Biochemist: The target is a RelE/ParE family toxin of a type II toxin-antitoxin system from Verrucomicrobiota: MGGSPGPRSSTRMSWLLLVRPRVEQDLAEARDWYEAQVPGLGGDFLDEVAKVMELLATDPGRPPFYYRGFRRVLLRRFPYKVFYRVEGERVIVFRVLHGRRDHPRWLHGSHPHV

The starting nanobody, numbered sequentially along its chain, is: QVQLQESGGGLVQAGGSLRLSCTYSGQINDYVQHGWFRQAPGKERETVATINWRLGITQYADAVKGRFTISRDNAKDTVYLEMNSLKPEDTAVYYCASPDYSSGYFSKDNWGQGTQVTVSS

In silico complex, binder last:
């Protein structure tokens, strides 16, 4: 069980946050859509995603398992979810999707390959 | 395949400062995450600092928090590591890297050659 909640020592590394390239497309699409609705709203969206991801890097095991080792956390102001896995001392974010797309089939190697 | 070139290492007295540079051989905008890592003699390579440019997220190893700053300059296709209040324990070869599509574990094509930083007491 290496990499699980390690010793409580103060030398604790935060988990290394890695964001898969597909997430960049997820974020760009959402940001652009919100920005087109209200100037600045795209930035607000990215700020909240950033805050959530920083929390994951600190305590990634707190959100419950969702499906096949994936975990899920919701944004507060936006109907989006962040899907991720914990692998050793890494938190790997796989997708950021609108809530209506909370169907696990996209985790099974949907295009592009994961 | 991106090529990364580190520079800015050298010998500095404890308490001193250095700025490391990592220059991308192409469009840095194709890459959103960047990291600085280091390896001291006889030790495993460890994460020093990372940045996700789109989200503005930075992470630092506890040993360097408050002393090191990672940043990115798009105009120069360069990622920096500002190192202040250097300690002998910071002596290492410093590498820059970007994670690849395969989860960031296997970045065989995304590491630089390294630059030596030596901090004398």
């Amino acid at each position: 069980m290496g990499g699980s909640p390690g010793p409580r020592s103060s030398t604790r590394m935060s988990w290394l946050l890695l964001v898969r390239p597909r997430v960049e497309q997820d974020l760009a699409e959402a940001r652009d859509w919100y920005e087109a609705q209200v100037p600045g709203l795209g930035g607000d969206f990215l700020d909240e995603v950033a805050k959530v991801m920083e929390l994951l890097a600190t305590d990634p095991g707190r959100p419950p398992f969702y499906y096949r080792g994936f975990r899920r956390v919701l944004l507060r102001r936006f109907p989006y979810k962040v899907f991720y896995r914990v692998e050793g001392e890494r938190v790997i974010v796989f997708r950021v999707l609108h809530g209506r797309r909370d169907h696990p089939r996209w985790l099974h190697g949907s295009h592009p390959h994961v | 395949q991106v090529q990364l070139q580190e520079s800015g290492g050298g010998l500095v007295q404890a308490g001193g400062s250095l700025r490391l540079s990592c220059t991308y051989s192409g469009q840095i905008n194709d890459y959103v995450q960047h990291g600085w890592f280091r390896q001291a003699p006889g030790k495993e390579r460890e994460t020093v600092a990372t940045i996700n440019w789109r989200l503005g997220i930075t992470q630092y190893a506890d040993a360097v928090k408050g002393r090191f700053t990672i940043s990115r300059d798009n105009a120069k296709d360069t990622v920096y590591l500002e190192m202040n209040s250097l300690k002998p324990e910071d002596t290492a070869v410093y590498y820059c890297a970007s994670p690849d599509y395969s989860s960031g574990y296997f970045s065989k094509d995304n590491w630089g050659q390294g630059t030596q930083v030596t901090v004398s007491s």

Structural biologist: All structures and binding effects here are model predictions, so experiments might show something different.

Biochemist: What does S107->T do in the binder's CDR3?

Structural biologist: S107 has no stable contact with the target, yet the substitution is predicted to be harmful. Threonine makes none either, but the binder shifts and its I57 leaves target L17. Perhaps the branched side chain alters the loop's shape.

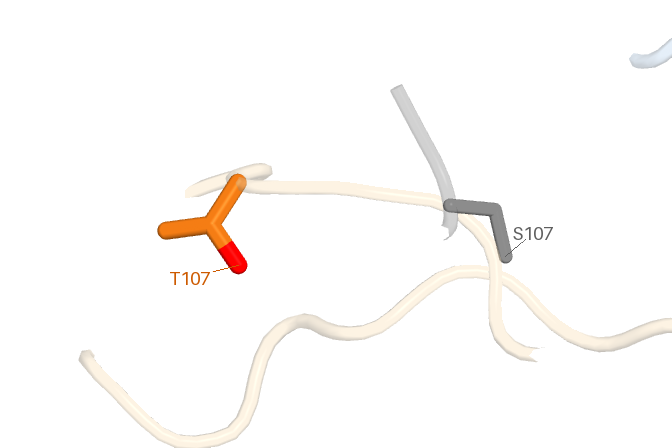
S107->T with the parent overlaid on the new pose, old side chain gray and new orange; target residues, blue in close-ups, are too distant to appear. In every panel, a dashed line is a polar contact in that particular model; the text goes by what most predictions agree on, which may be fewer bonds.

Biochemist: And Q33->D in CDR1?

Structural biologist: Q33 hydrogen-bonds to the backbone of target L17 and V19 and rests against L18 and V19. The variant underperforms badly in silico, with no reliable binding pose. Aspartate is shorter, charged and lacks an amide donor, so it probably cannot keep those bonds.

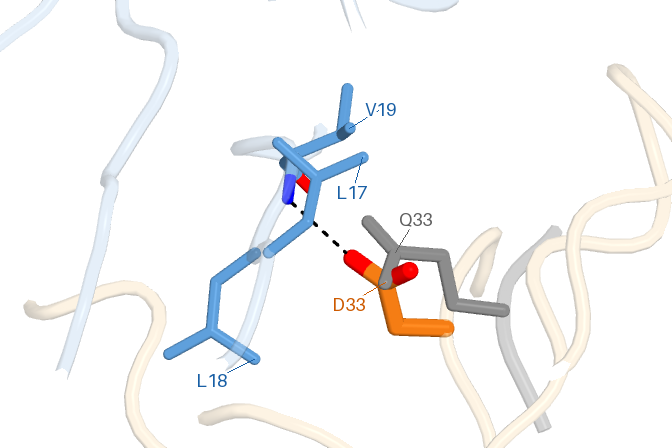
Q33->D beside target L17, L18 and V19.

Biochemist: What about Y105->R in CDR3?

Structural biologist: Y105 hydrogen-bonds to target E87 and lies against both it and I92. Arginine is predicted to be harmful. It forms a salt bridge with E87, but the I92 contact disappears, the pose moves, and binder T50 loses target L16. The charge pair apparently cannot replace the ring's packing.

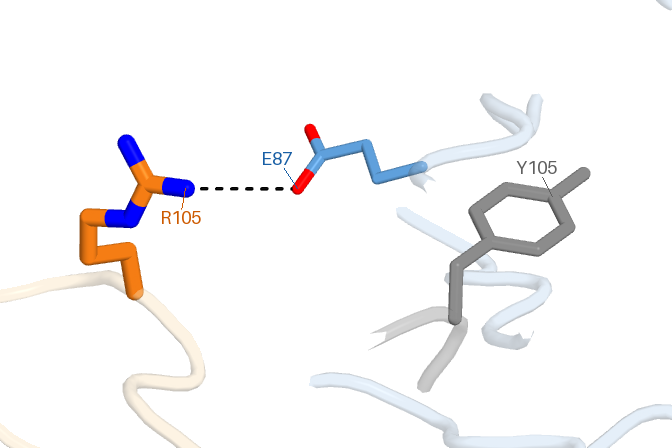
Y105->R near target E87, with the parent overlaid on the new pose.

Biochemist: How does I57->K fare in CDR2?

Structural biologist: I57 nestles between L17 on a target strand and A50 and E54 on a helix. Lysine is predicted to be very harmful, leaving the binder's placement uncertain. Even with E54 nearby, burying a charge here is probably costly.

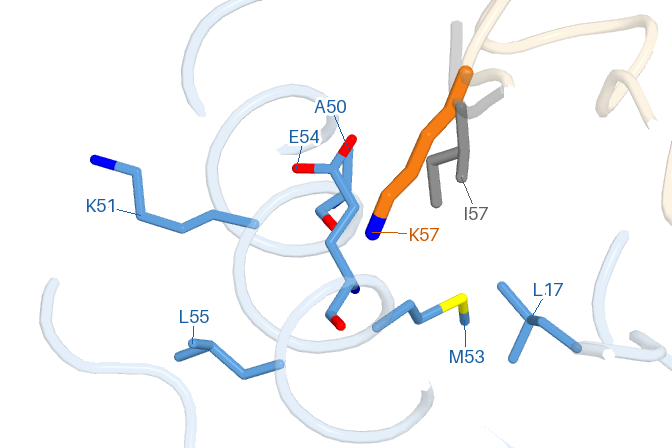
I57->K overlaid on the parent's pose, near target L17, A50, M53 and E54.

Biochemist: And the opposite charge, I57->E?

Structural biologist: It replaces the same packing against target L17, A50 and E54, and also underperforms severely in silico, without a dependable pose. Glutamate may repel E54, but the failure of both charges suggests a need for hydrophobic bulk.

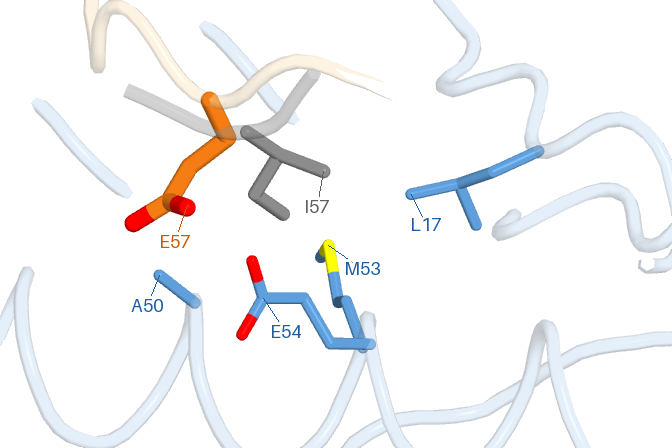
I57->E overlaid on the parent's pose, near target L17, A50, M53 and E54.

Biochemist: What happens with Q59->Y, also in CDR2?

Structural biologist: Q59 hydrogen-bonds to the backbone of target W15 and L17 and packs against L17. Tyrosine is predicted to be strongly harmful, and no convincing complex emerges. A bulky ring likely cannot reproduce the amide's bonding geometry.

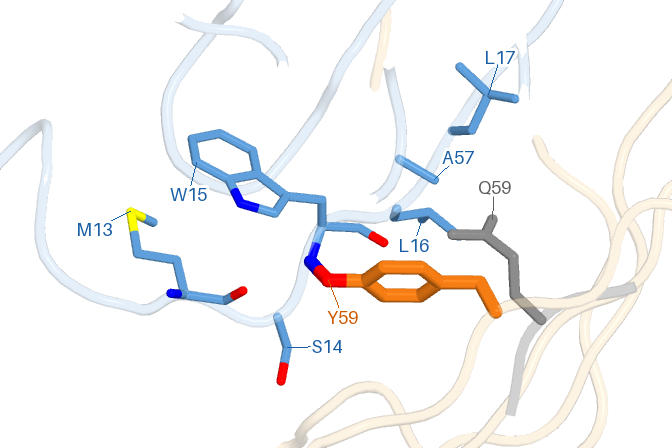
Q59->Y near target W15, L16 and L17.

Biochemist: And Y101->V in CDR3?

Structural biologist: Y101 leans on target P21, and its backbone hydrogen-bonds to R20. Valine is predicted to be harmless, performing about like the parent. The pose shifts and valine only grazes P21, so the original contacts seem dispensable. The parent stays unchanged.

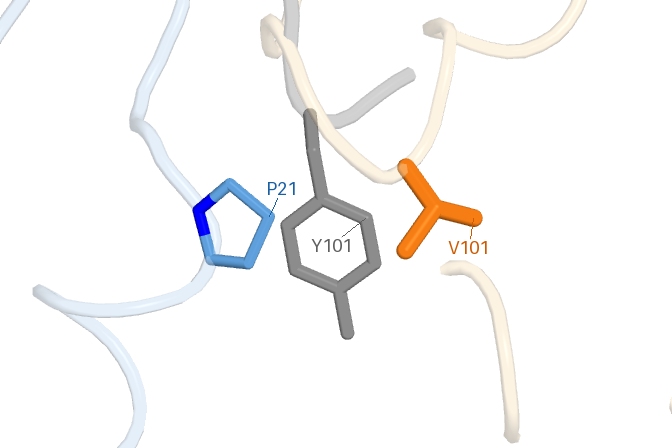
Y101->V beside target P21.

Biochemist: Back in CDR1, what does Q33->M do?

Structural biologist: It replaces the glutamine bonded to the backbone of target L17 and V19. The variant heavily underperforms in silico and finds no trustworthy pose. Methionine is similar in size and uncharged, so together with aspartate it points to the amide as the essential feature.

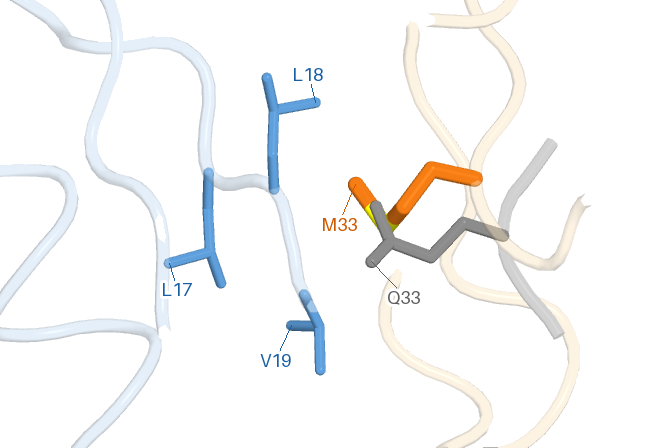
Q33->M beside target L17, L18 and V19.

Biochemist: How about N52->D in CDR2?

Structural biologist: N52 only brushes target V19 and E24. Aspartate is predicted to be very harmful, with no credible binding arrangement. The shape hardly changes, so the likely problem is a negative charge between hydrophobic V19 and acidic E24.

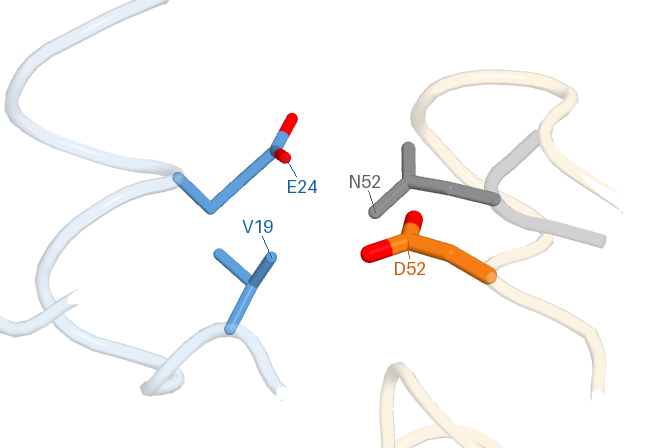
N52->D near target V19 and E24.

Biochemist: And P99->K in CDR3?

Structural biologist: P99 sits against target L18. This variant underperforms by a wide margin in silico, and its docking is uncertain. Lysine brings charge to a hydrophobic contact and removes proline's backbone constraint; either could be responsible.

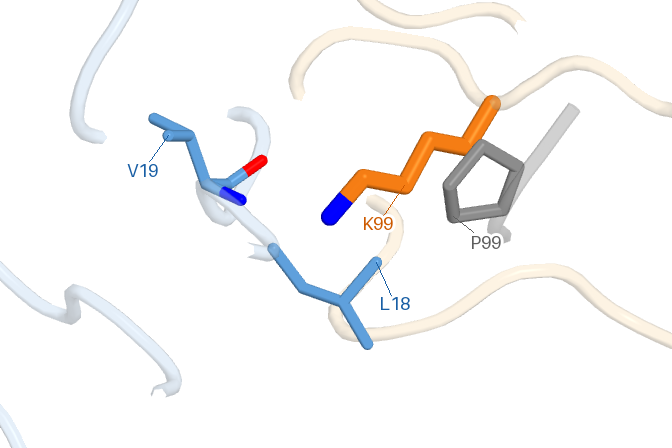
P99->K overlaid on the parent's pose, near target L18 and V19.

Biochemist: What does Q59->L give?

Structural biologist: It replaces the amide bonded to the backbone of target W15 and L17, and is predicted to be harmful, though less so than tyrosine. Leucine touches target M53 in a shifted pose. Binder F37 gains target L16 and binder N52 bonds to E24, but binder T50, L55 and I57 lose their packing on L16, M53 and L17, respectively. Binder D62 also approaches the like-charged target E54. The backbone bonds probably keep CDR2 aligned.

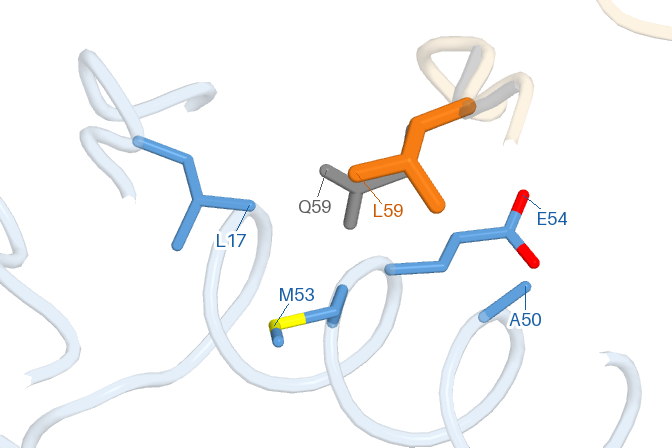
Q59->L near target L17, A50, M53 and E54, with the parent overlaid on the new pose.

Biochemist: And Y101->D?

Structural biologist: Again, the tyrosine contacts target P21 and, through its backbone, R20. This variant outperforms the parent in silico and becomes the new parent. The pose shifts, with aspartate only skimming P21. Valine does much the same without a gain, so the contacts don't explain the result. Attraction to nearby target R20 is conceivable, but no salt bridge appears.

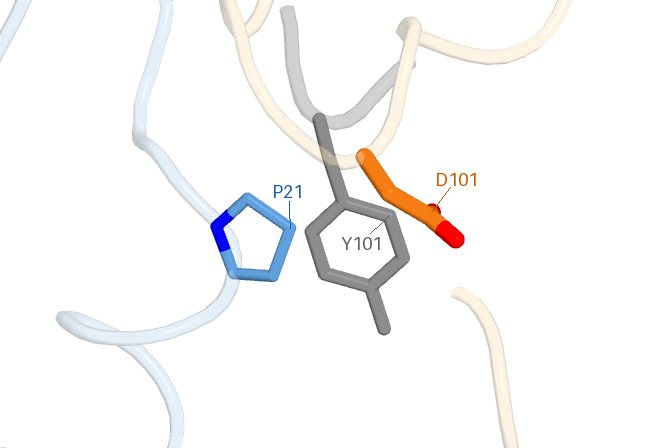
Y101->D beside target P21.

Biochemist: What about its neighbor, S102->R?

Structural biologist: In the new parent, the backbone of S102 hydrogen-bonds to target R20. Arginine is predicted to be harmful. That bond goes and no lasting contact replaces it, although binder Q59 picks up target L16. A large positive side chain may be unwelcome so near R20.

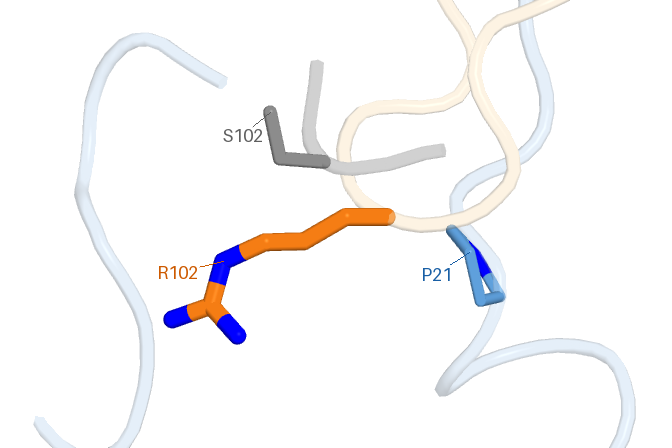
S102->R near target P21, with the parent overlaid on the new pose.

Biochemist: And K108->F, further along CDR3?

Structural biologist: K108 makes no consistent target contact. Phenylalanine is predicted to be harmless, with no clear gain, and is not kept. It reaches target L16 and L18 as the pose moves; binder F37 gains L16, binder P99 gains L18, and the backbone bond to R20 passes from binder S102 to G104. However, binder Y105 loses L18 and binder L55 loses target V49, so gains and losses seem to cancel.

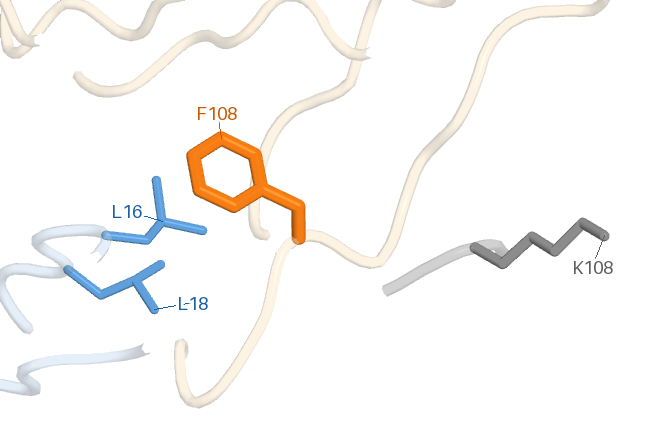
K108->F near target L16 and L18, with the parent overlaid on the new pose.

Biochemist: How does F106->I do in the same loop?

Structural biologist: F106 rests on target L18. Isoleucine is predicted to be severely harmful, yielding no well-defined pose. Hydrophobicity alone seems insufficient: the ring's reach or flat shape may be needed to cover L18 or support the loop.

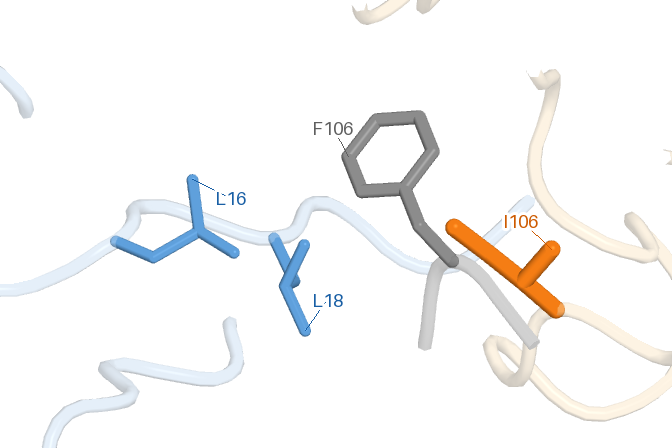
F106->I overlaid on the parent's pose, near target L16 and L18.

Biochemist: And N52->V?

Structural biologist: In the current parent, N52 hydrogen-bonds to target E24. Valine is predicted to be helpful, and this variant takes over as parent. It gives up that bond and only lightly touches target L17 and V19. In CDR1, Y31 gains target L46 and V32 gains V19, while binder L55 loses V49. A small nonpolar residue may let CDR1 settle against the target, in a spot where aspartate's charge is poorly tolerated.

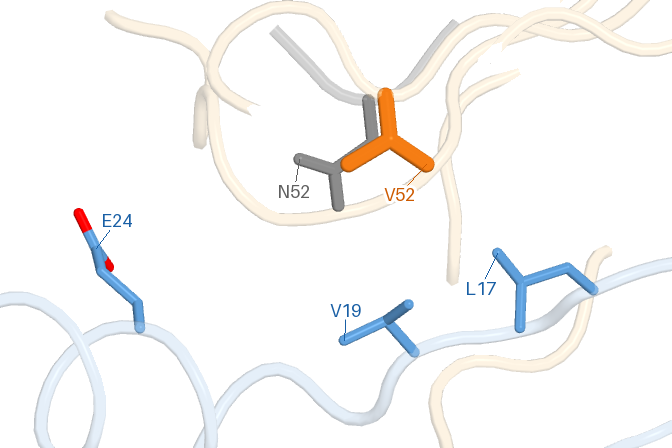
N52->V near target L17, V19 and E24.

Biochemist: What does S103->G do in CDR3?

Structural biologist: S103 hydrogen-bonds through its backbone to target R20. Glycine is predicted to be harmless but no improvement, so serine stays. Glycine makes only glancing contacts with target L18 through P21, suggesting that neither the serine side chain nor that bond is critical.

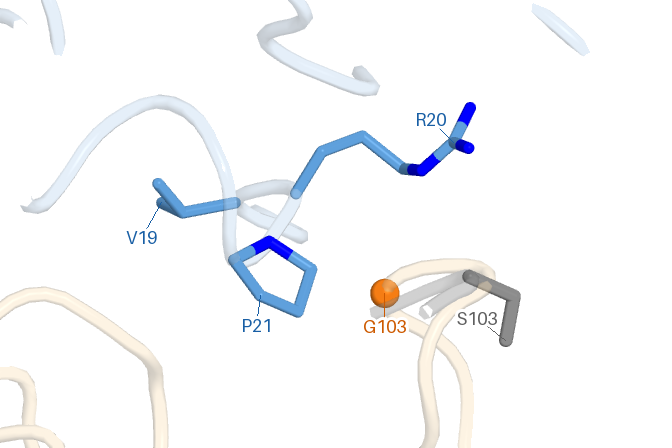
S103->G near target V19, R20 and P21, with the parent overlaid on the new pose.

Biochemist: Which design is best overall?

Structural biologist: The one carrying Y101->D and N52->V. It greatly outperforms the starting nanobody in silico, with a confidently predicted interface. Its sequence is: QVQLQESGGGLVQAGGSLRLSCTYSGQINDYVQHGWFRQAPGKERETVATIVWRLGITQYADAVKGRFTISRDNAKDTVYLEMNSLKPEDTAVYYCASPDDSSGYFSKDNWGQGTQVTVSS

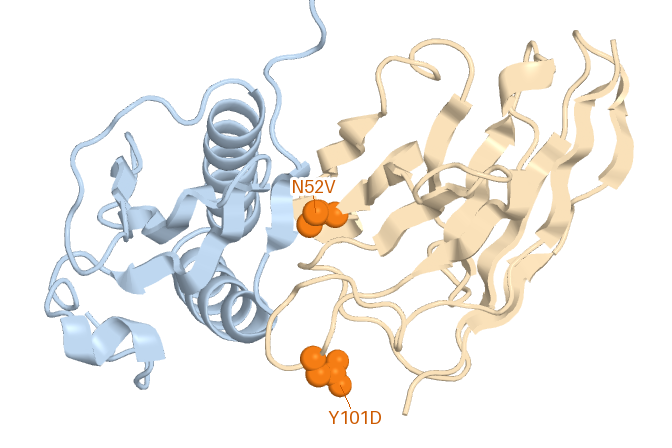
The final complex, with the target pale blue, the binder pale orange and the substituted side chains as orange spheres.

Biochemist: So what does this target want from a binder?

Structural biologist: The predictions favor a binder that grips the target's W15 to V19 stretch by both backbone and side chains. That means glutamines at binder 33 and 59 for backbone hydrogen bonds, phenylalanine at 106 against L18, proline retained at 99, and tyrosine at 105 to pack on L18 and I92 while bonding to E87.

They also favor hydrophobic isoleucine at binder 57, between that strand and target A50, M53 and E54. Binder Y31 and L55 cover target L27 and L46, though neither is varied here. Small, nonpolar valine is preferred at binder 52 and aspartate at 101, while 103 and 108 show some tolerance.

The changes to avoid, by these predictions, are charge at binder 57, aspartate at 52, lysine at 99, arginine at 102 or 105, isoleucine at 106, threonine at 107, and loss of either glutamine amide.